# Nanobody interface review: AMP-binding protein from Mycobacterium montefiorense

Target, the AMP-binding protein (possibly a single domain of it): RELDEASNRLAQLLVGRGVGAGQCVALVMPRSIEAITAIVGILKSGAAYVPIAPAVPDTRLEFVLTDAAPVAAITTTGLAERLTGLAGRDLWVIDVEDPAITTQPTT

Starting nanobody, numbered sequentially along its chain: QVQLQESGGGLVQAGGSLRLSCAASGSTSGIYSMDWDRQAPGKQRELVATIGLYGGTYYADSVKGRFTISRDNAKNTVYLQMNSLKPEDTAVYYCNAWALILFEDPVDYWGQGTQVTVSS

Backbone model:
Amino acid sequence: RELDEASNRLAQLLVGRGVGAGQCVALVMPRSIEAITAIVGILKSGAAYVPIAPAVPDTRLEFVLTDAAPVAAITTTGLAERLTGLAGRDLWVIDVEDPAITTQPTT
Amino acid sequence: QVQLQESGGGLVQAGGSLRLSCAASGSTSGIYSMDWDRQAPGKQRELVATIGLYGGTYYADSVKGRFTISRDNAKNTVYLQMNSLKPEDTAVYYCNAWALILFEDPVDYWGQGTQVTVSS
């Protein structure tokens, strides 16, 4: 129930920014309920996800971001600065701990 | 697990060409990148070329314009077309694959290597 509402909020945020079918979203998160919620939110938006473990070295992370060209990356506060430094302004970095996500529609 | 099998190495004259192949088998669904590395006697192993799941490539400066990496996803096989070969390309060439699997640390898989010898 709560997972469904949280993933709907994320999906609405993604769709509102033009995310959808034919695109992918990077998932840079450790195992957690929040990571599962993010996966479901990405799938509800129509996009695919690319799982990237936090332990992946910067050179490989940069290669994946360049190769897959995700339109957004969903991550946590501790990892967000790393992603912003590697990807530049063309990648929308979404921190799941950001309170702004909780204001999105649940349906 | 993933098993990698290289083929196509051999002896070739300088200026010649070889095509290396690396076939992946086993649990291949999580493989993101397939790479070619090489190691000459007494030297450190170096990355030669990389190809990602979406077709992006990387080449070491020493091989740019001479080597081309490609991938056949239907056969789970990566190729390295090596043209204009030089004696300094002599090395054991290793296939490497690395996987991005949900909630798992990255894992590398290596082949046994194939010898390329370029005579002057």

Every structure and outcome here is a prediction, and none rests on a binding measurement.

## The F63 and D67 helix and its neighbours

The first variant made T50R+L53K in the binder's CDR2. T50 had rested against the target's F63, and the backbone of L53 had hydrogen-bonded to the target's D67. The variant ranked higher than the starting design and became the incumbent. Both contacts survived, and the binder's Y32 also reached F63. Arginine's long stem may suit that ring, although its charge sat near the target's like-charged R60. The contacts did not clearly explain the gain.

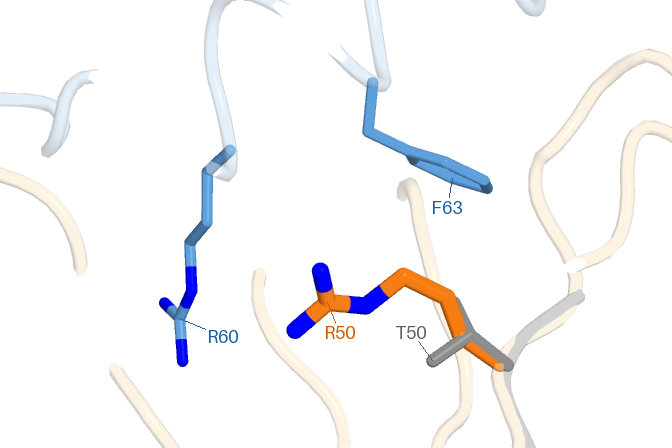
T50R beside the target's R60 and F63, with the old side chain gray, the new one orange and target residues blue. Only one of the repeated predictions is pictured each time, with dashes for its possible hydrogen bonds; only those that persist from model to model count as bonds in the text.

Next came Y54W+L100W+I101L. In CDR2, Y54 had lain against the target's D67 and A68, with a backbone hydrogen bond to D67. In CDR3, L100 had touched the target's V64, and I101 had grazed its P51. This variant came out ahead in the prediction and took over as incumbent.

W54 kept the old contacts and added the target's V50. W100 spread across the target's I52, A53, V56 and V64 and hydrogen-bonded to the P51 backbone, while L101 made no lasting contact. The binder's Y32 traded F63 and D67 for a hydrogen bond to that same backbone. The broad tryptophan rings probably covered this nonpolar surface better, though their separate contributions were not isolated.

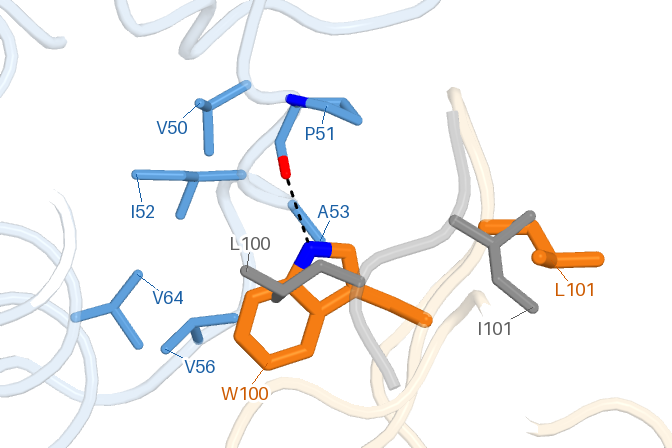
L100W and I101L near the target's P51, I52, A53, V56 and V64.

S33A+Y58K changed a CDR1 serine that had only brushed the target's F63 and a CDR2 tyrosine with no persistent contact. The variant scored above the incumbent, and both mutations were carried forward. A33 now sat against F63, and K58 just reached it. A methyl group may be a better neighbour for the ring than a hydroxyl, but either mutation could have supplied the gain.

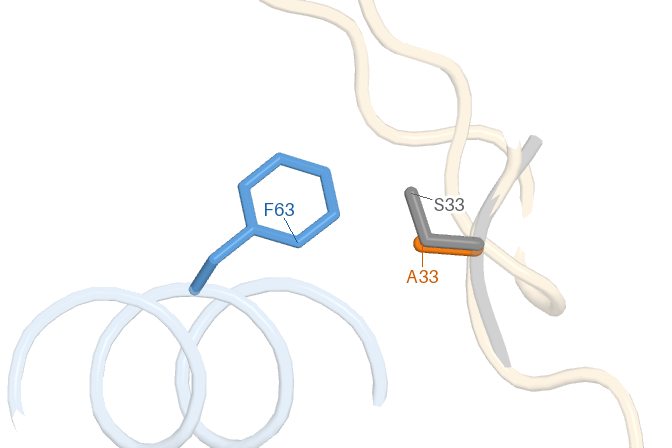
S33A next to the target's F63.

## CDR3 on the nonpolar surface, with CDR2 alongside

In G52F+F103N, the binder's G52 had lain just within reach of the target's F63 and D67, and F103 had nestled among the target's P30, R31, A35 and I36. The variant ranked far lower, so the incumbent stayed. No reliable binding pose emerged. A ring may not fit in the glycine's place, and asparagine is a poor match for a largely nonpolar pocket.

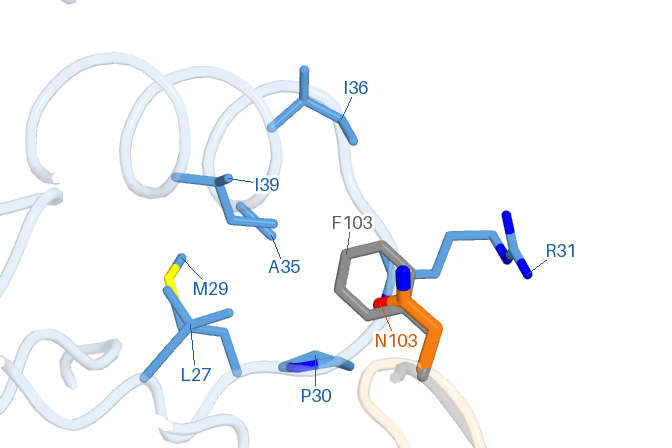
F103N, laid onto the incumbent's pose, among the target's P30, R31, A35 and I36.

G56R+W100M replaced a glycine whose backbone had bonded to the target's D67 and the tryptophan spanning the target's P51 to V64. It was expected to be a much weaker binder. R56 kept the backbone bond, formed a salt bridge with the target's E62 and lay along F63, T66 and D67. M100, however, held only I52 and V64, and the binder's A33 and W54 lost the target's F63 and V50, respectively. The new salt bridge apparently could not offset the lost packing and the missing bond to P51.

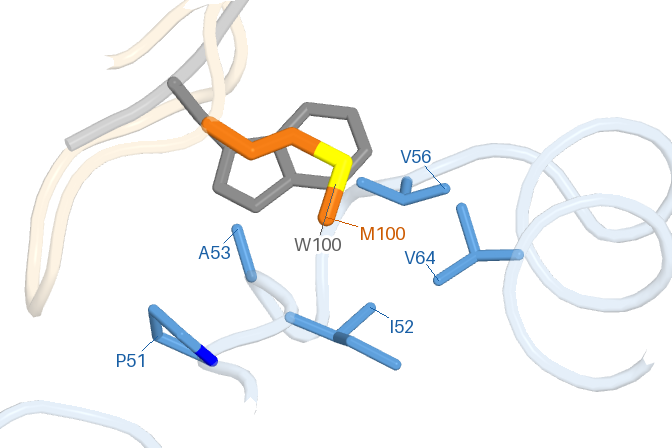
W100M with the target's P51, I52, A53, V56 and V64.

W100A+L102K+D108P altered the same tryptophan, a leucine touching the target's I39 and an aspartate salt-bridged to the target's R60. The prediction put it far behind the incumbent. The pose shifted: A100 had no stable contact, K102 merely skimmed the target's P51, and P108 hardly reached R60. The binder's F103 also lost P30. Stripping away nonpolar bulk and a charge pair together probably left CDR3 poorly anchored.

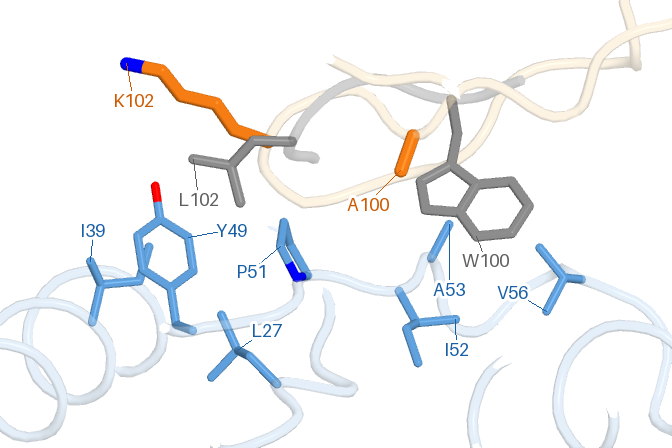
W100A and L102K near the target's I39, P51, I52 and V56.

L102H+F103Y changed the binder residues that had met the target's I39 and filled its P30 to I36 pocket. This variant scored below the incumbent. H102 lay against the target's Y49 instead of I39, while Y103 kept P30, R31 and A35 but lost I36. Both replacements were more polar, which may have kept them away from the isoleucines.

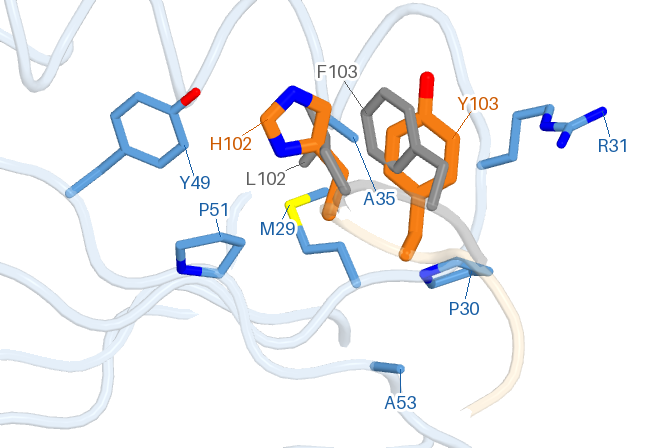
L102H and F103Y beside the target's P30, R31, A35 and Y49.

## The CDR2 turn and the residues around R60

Before G55L+P106L, the binder's G55 had offered a backbone hydrogen bond to the target's D67, and P106 had sat on the target's A55 and V56. The variant ranked far lower. L55 touched D67 and A68 but lost the bond, L106 moved to the target's R60, and the binder's A33 left F63. Glycine's freedom to turn and proline's rigidity may each have held a loop in a shape that leucine could not.

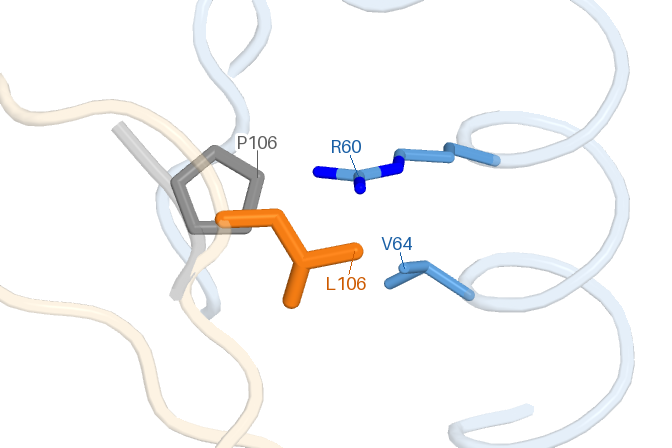
P106L near the target's R60 and V64, with the old binder laid onto the new pose.

Y32D+G56V replaced the CDR1 tyrosine resting on the target's V64 and the glycine at 56, with its backbone bond to the target's D67. It came out behind in the prediction. D32 lost V64 and only grazed the like-charged D67. V56 in the binder kept the backbone bond and added the target's F63, T66 and D67 as packing partners, but A33 lost F63. As with arginine, extra contacts at 56 came with that loss, suggesting that a side chain here disturbs the fit.

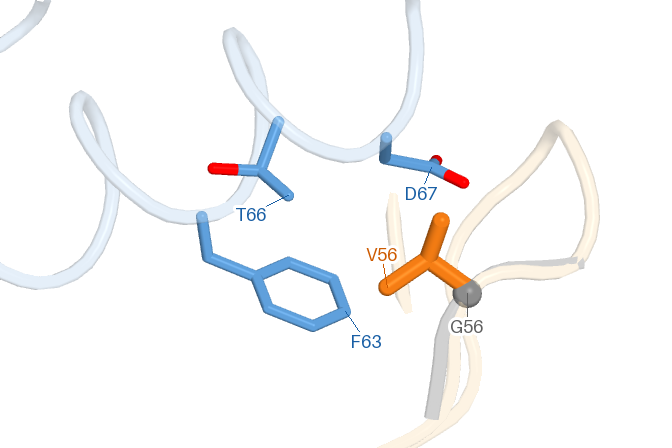
G56V against the target's F63, T66 and D67.

N96Y+F103L paired a mutation of the binder's N96, which had been in marginal contact with the target's R60, with another of the pocket phenylalanine. The variant was expected to be a weaker binder. Y96 hydrogen-bonded to R60, and the binder's L102 and P106 gained nearby contacts. L103 held the target's R31 and A35, adding a backbone hydrogen bond to R31, but gave up P30 and I36. Incomplete filling of the pocket may have outweighed the additions.

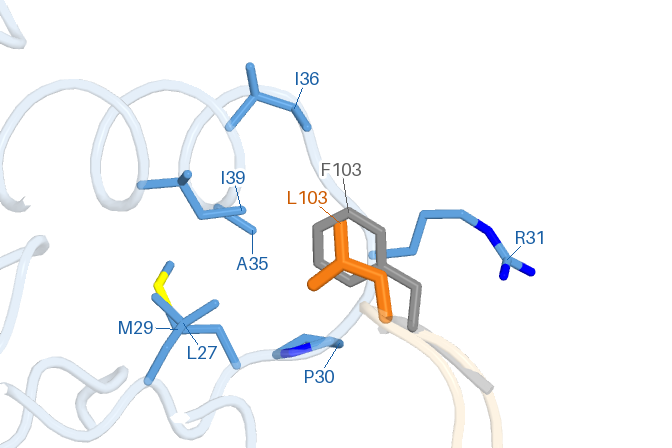
F103L among the target's P30, R31, A35 and I36.

In T57G+D105H+D108S, the binder's T57 had made no regular contact, D105 had brushed the target's A55, and D108 had paired with the target's R60. The result scored far below the incumbent. None of the new residues kept hold of the target. The lost salt bridge was the most visible explanation, though the other mutations could have altered loop shape.

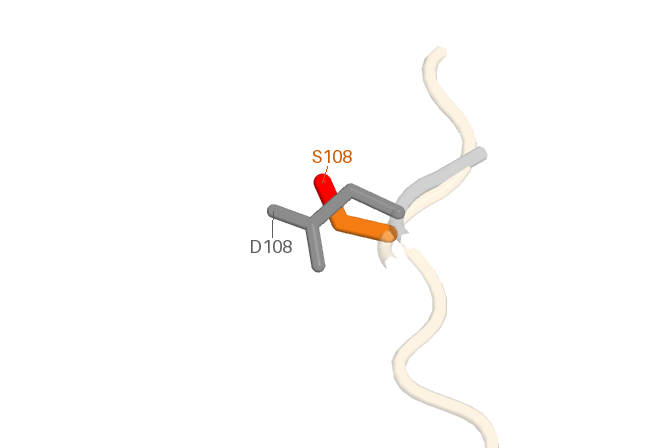
D108S, with the old binder laid onto the new pose and no target residue close enough to draw.

## The D67 edge and the P30 to I36 pocket

W54N+F103E changed the binder's tryptophan on the target's V50, D67 and A68, together with the phenylalanine in the pocket. This variant ranked far lower. N54 hydrogen-bonded with D67 but lost V50 and A68, and E103 scarcely touched the target's R31, forming no salt bridge. The binder's A33, W98 and W100 also lost contacts. Polar groups seemed unable to replace aromatic packing at these sites.

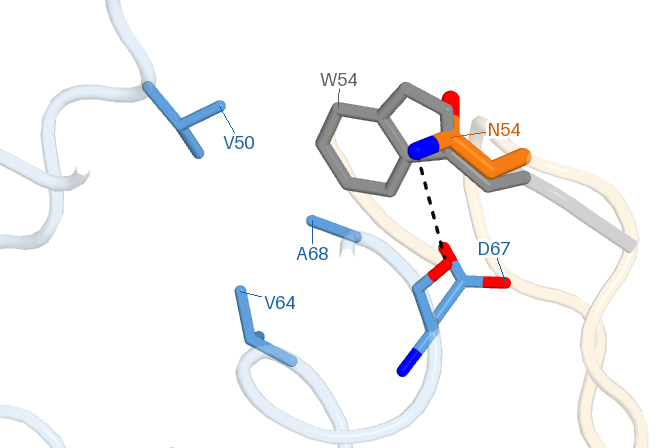
W54N near the target's V50, V64, D67 and A68.

G52D+T57E+F103M altered the binder's glycine near the target's F63 and D67, the non-contacting T57 and, again, the pocket phenylalanine. It fell far behind in the prediction. With no dependable pose, contacts offered no explanation. Added negative charge near D67 could have been repulsive, and methionine lacks phenylalanine's flat ring.

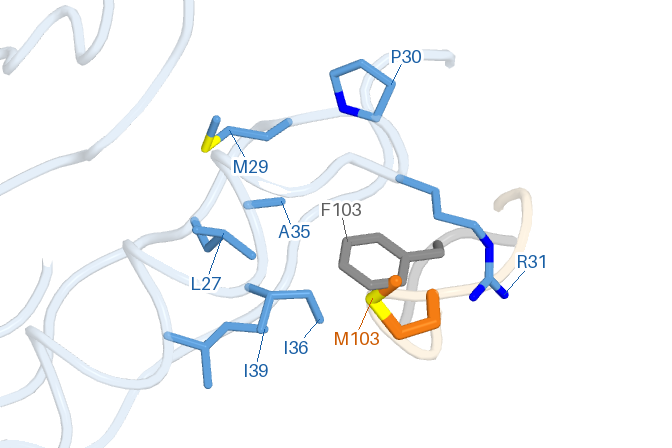
F103M, laid onto the incumbent's pose, with the target's P30, R31, A35 and I36.

F103L+D108N changed the binder's pocket residue and its partner for the target's R60. The variant scored below the incumbent. L103 again missed the target's P30 and I36, and the binder's L102 and P106 again picked up contacts. N108 kept a hydrogen bond to R60 without the charge pairing. Both anchors were probably weakened rather than removed.

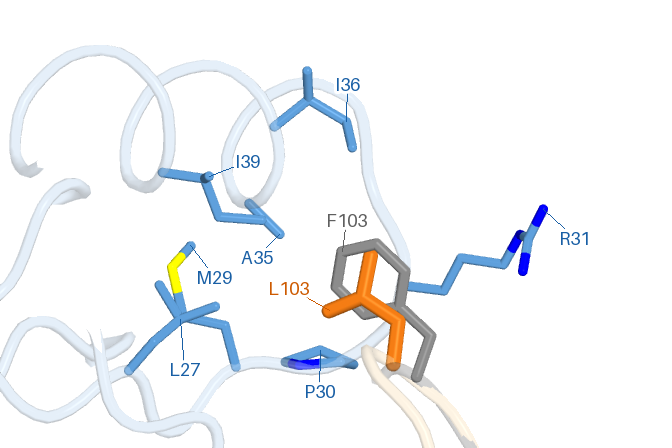
F103L beside the target's P30, R31, A35 and I36.

W54D+D108K replaced the binder's tryptophan alongside the target's D67 and its aspartate facing the target's R60. It was expected to be a far weaker binder. The model found no convincing pose. Each mutation put a like charge opposite a charged target residue, so repulsion plausibly compounded the loss of packing and of the salt bridge.

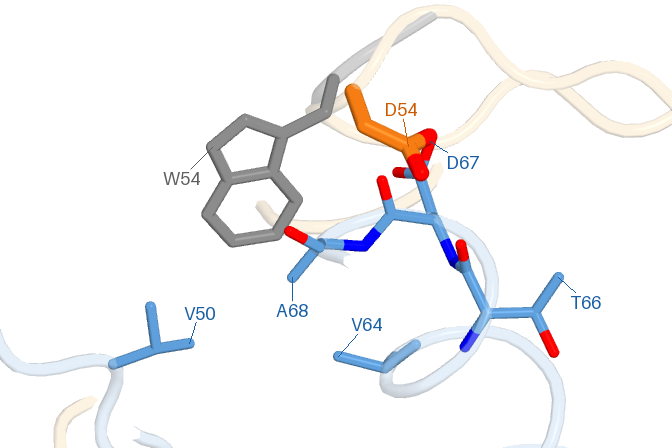
W54D, laid onto the incumbent's pose, near the target's V50, D67 and A68.

G52K+G56R gave side chains to the binder's glycine beside the target's F63 and to the one at 56, bonded to the target's D67. The variant ranked far lower. Its pose was uncertain, whereas R56 had docked in an earlier variant, which cast suspicion on K52. Aromatic, acidic and basic residues at 52 had all accompanied a lost pose, pointing to lack of room rather than charge.

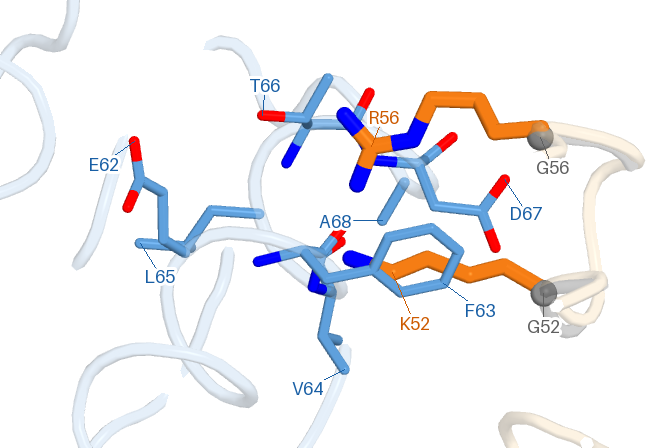
G52K and G56R, laid onto the incumbent's pose, along the target's E62, F63, T66 and D67.

Y32D+P106A changed the binder's tyrosine on the target's V64 and its proline on the target's A55 and V56. The prediction placed it far behind. D32 made only glancing contact with the target's P51, V64 and D67, as did A106 with the target's A53 and V56. Both replacements were probably too small to maintain the packing, and the aspartate again lay near an acid.

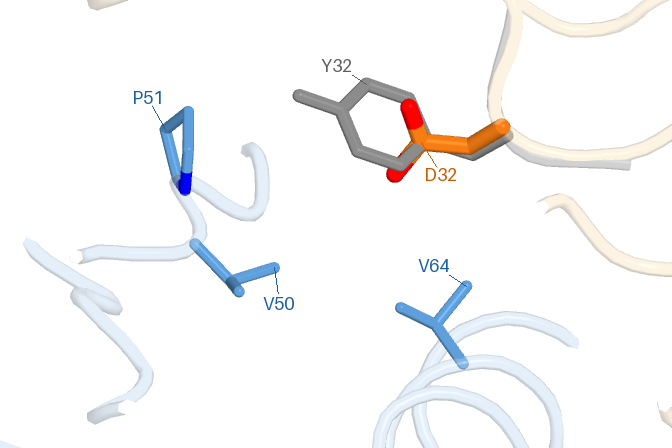
Y32D near the target's V50, P51 and V64.

## The whole interface

The best design was the incumbent carrying S33A+T50R+L53K+Y54W+Y58K+L100W+I101L. It ranked far higher than the start, with a confidently predicted interface.

Final sequence: QVQLQESGGGLVQAGGSLRLSCAASGSTSGIYAMDWDRQAPGKQRELVARIGKWGGTKYADSVKGRFTISRDNAKNTVYLQMNSLKPEDTAVYYCNAWAWLLFEDPVDYWGQGTQVTVSS

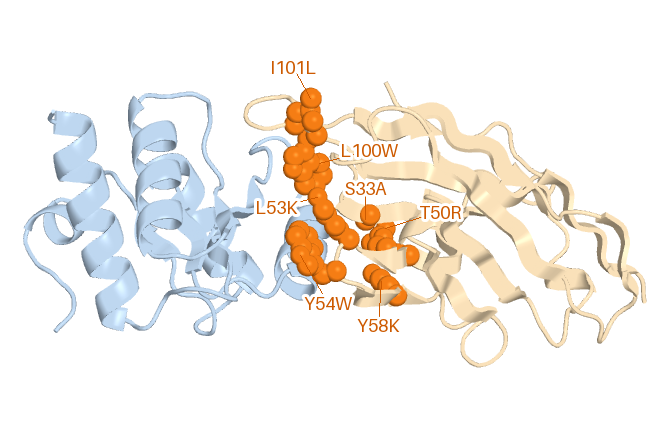
The final complex, with the target pale blue, the binder pale orange and the side chains that differ from the start as orange spheres.

Because mutations always came in groups, the preferences at single positions remained inferences. The predictions favored large aromatics on the target's nonpolar surfaces: the binder's W54 over V50 and A68, W100 across I52, A53, V56 and V64, and phenylalanine at 103 reaching both P30 and I36. Around these, the binder's Y32, L102 and P106 covered the target's V64, I39 and A55/V56, respectively, while A33, R50 and the never-mutated W98 met F63.

For polar contacts, the predictions favored an acid at binder position 108 facing the target's R60, and the backbone of binder residues 53 to 56 bonding to the target's D67, with glycines kept at 52, 55 and 56. They disfavored side chains at 52, acids near D67, and smaller or more polar replacements for the aromatic anchors, even when the variant gained a hydrogen bond or salt bridge elsewhere.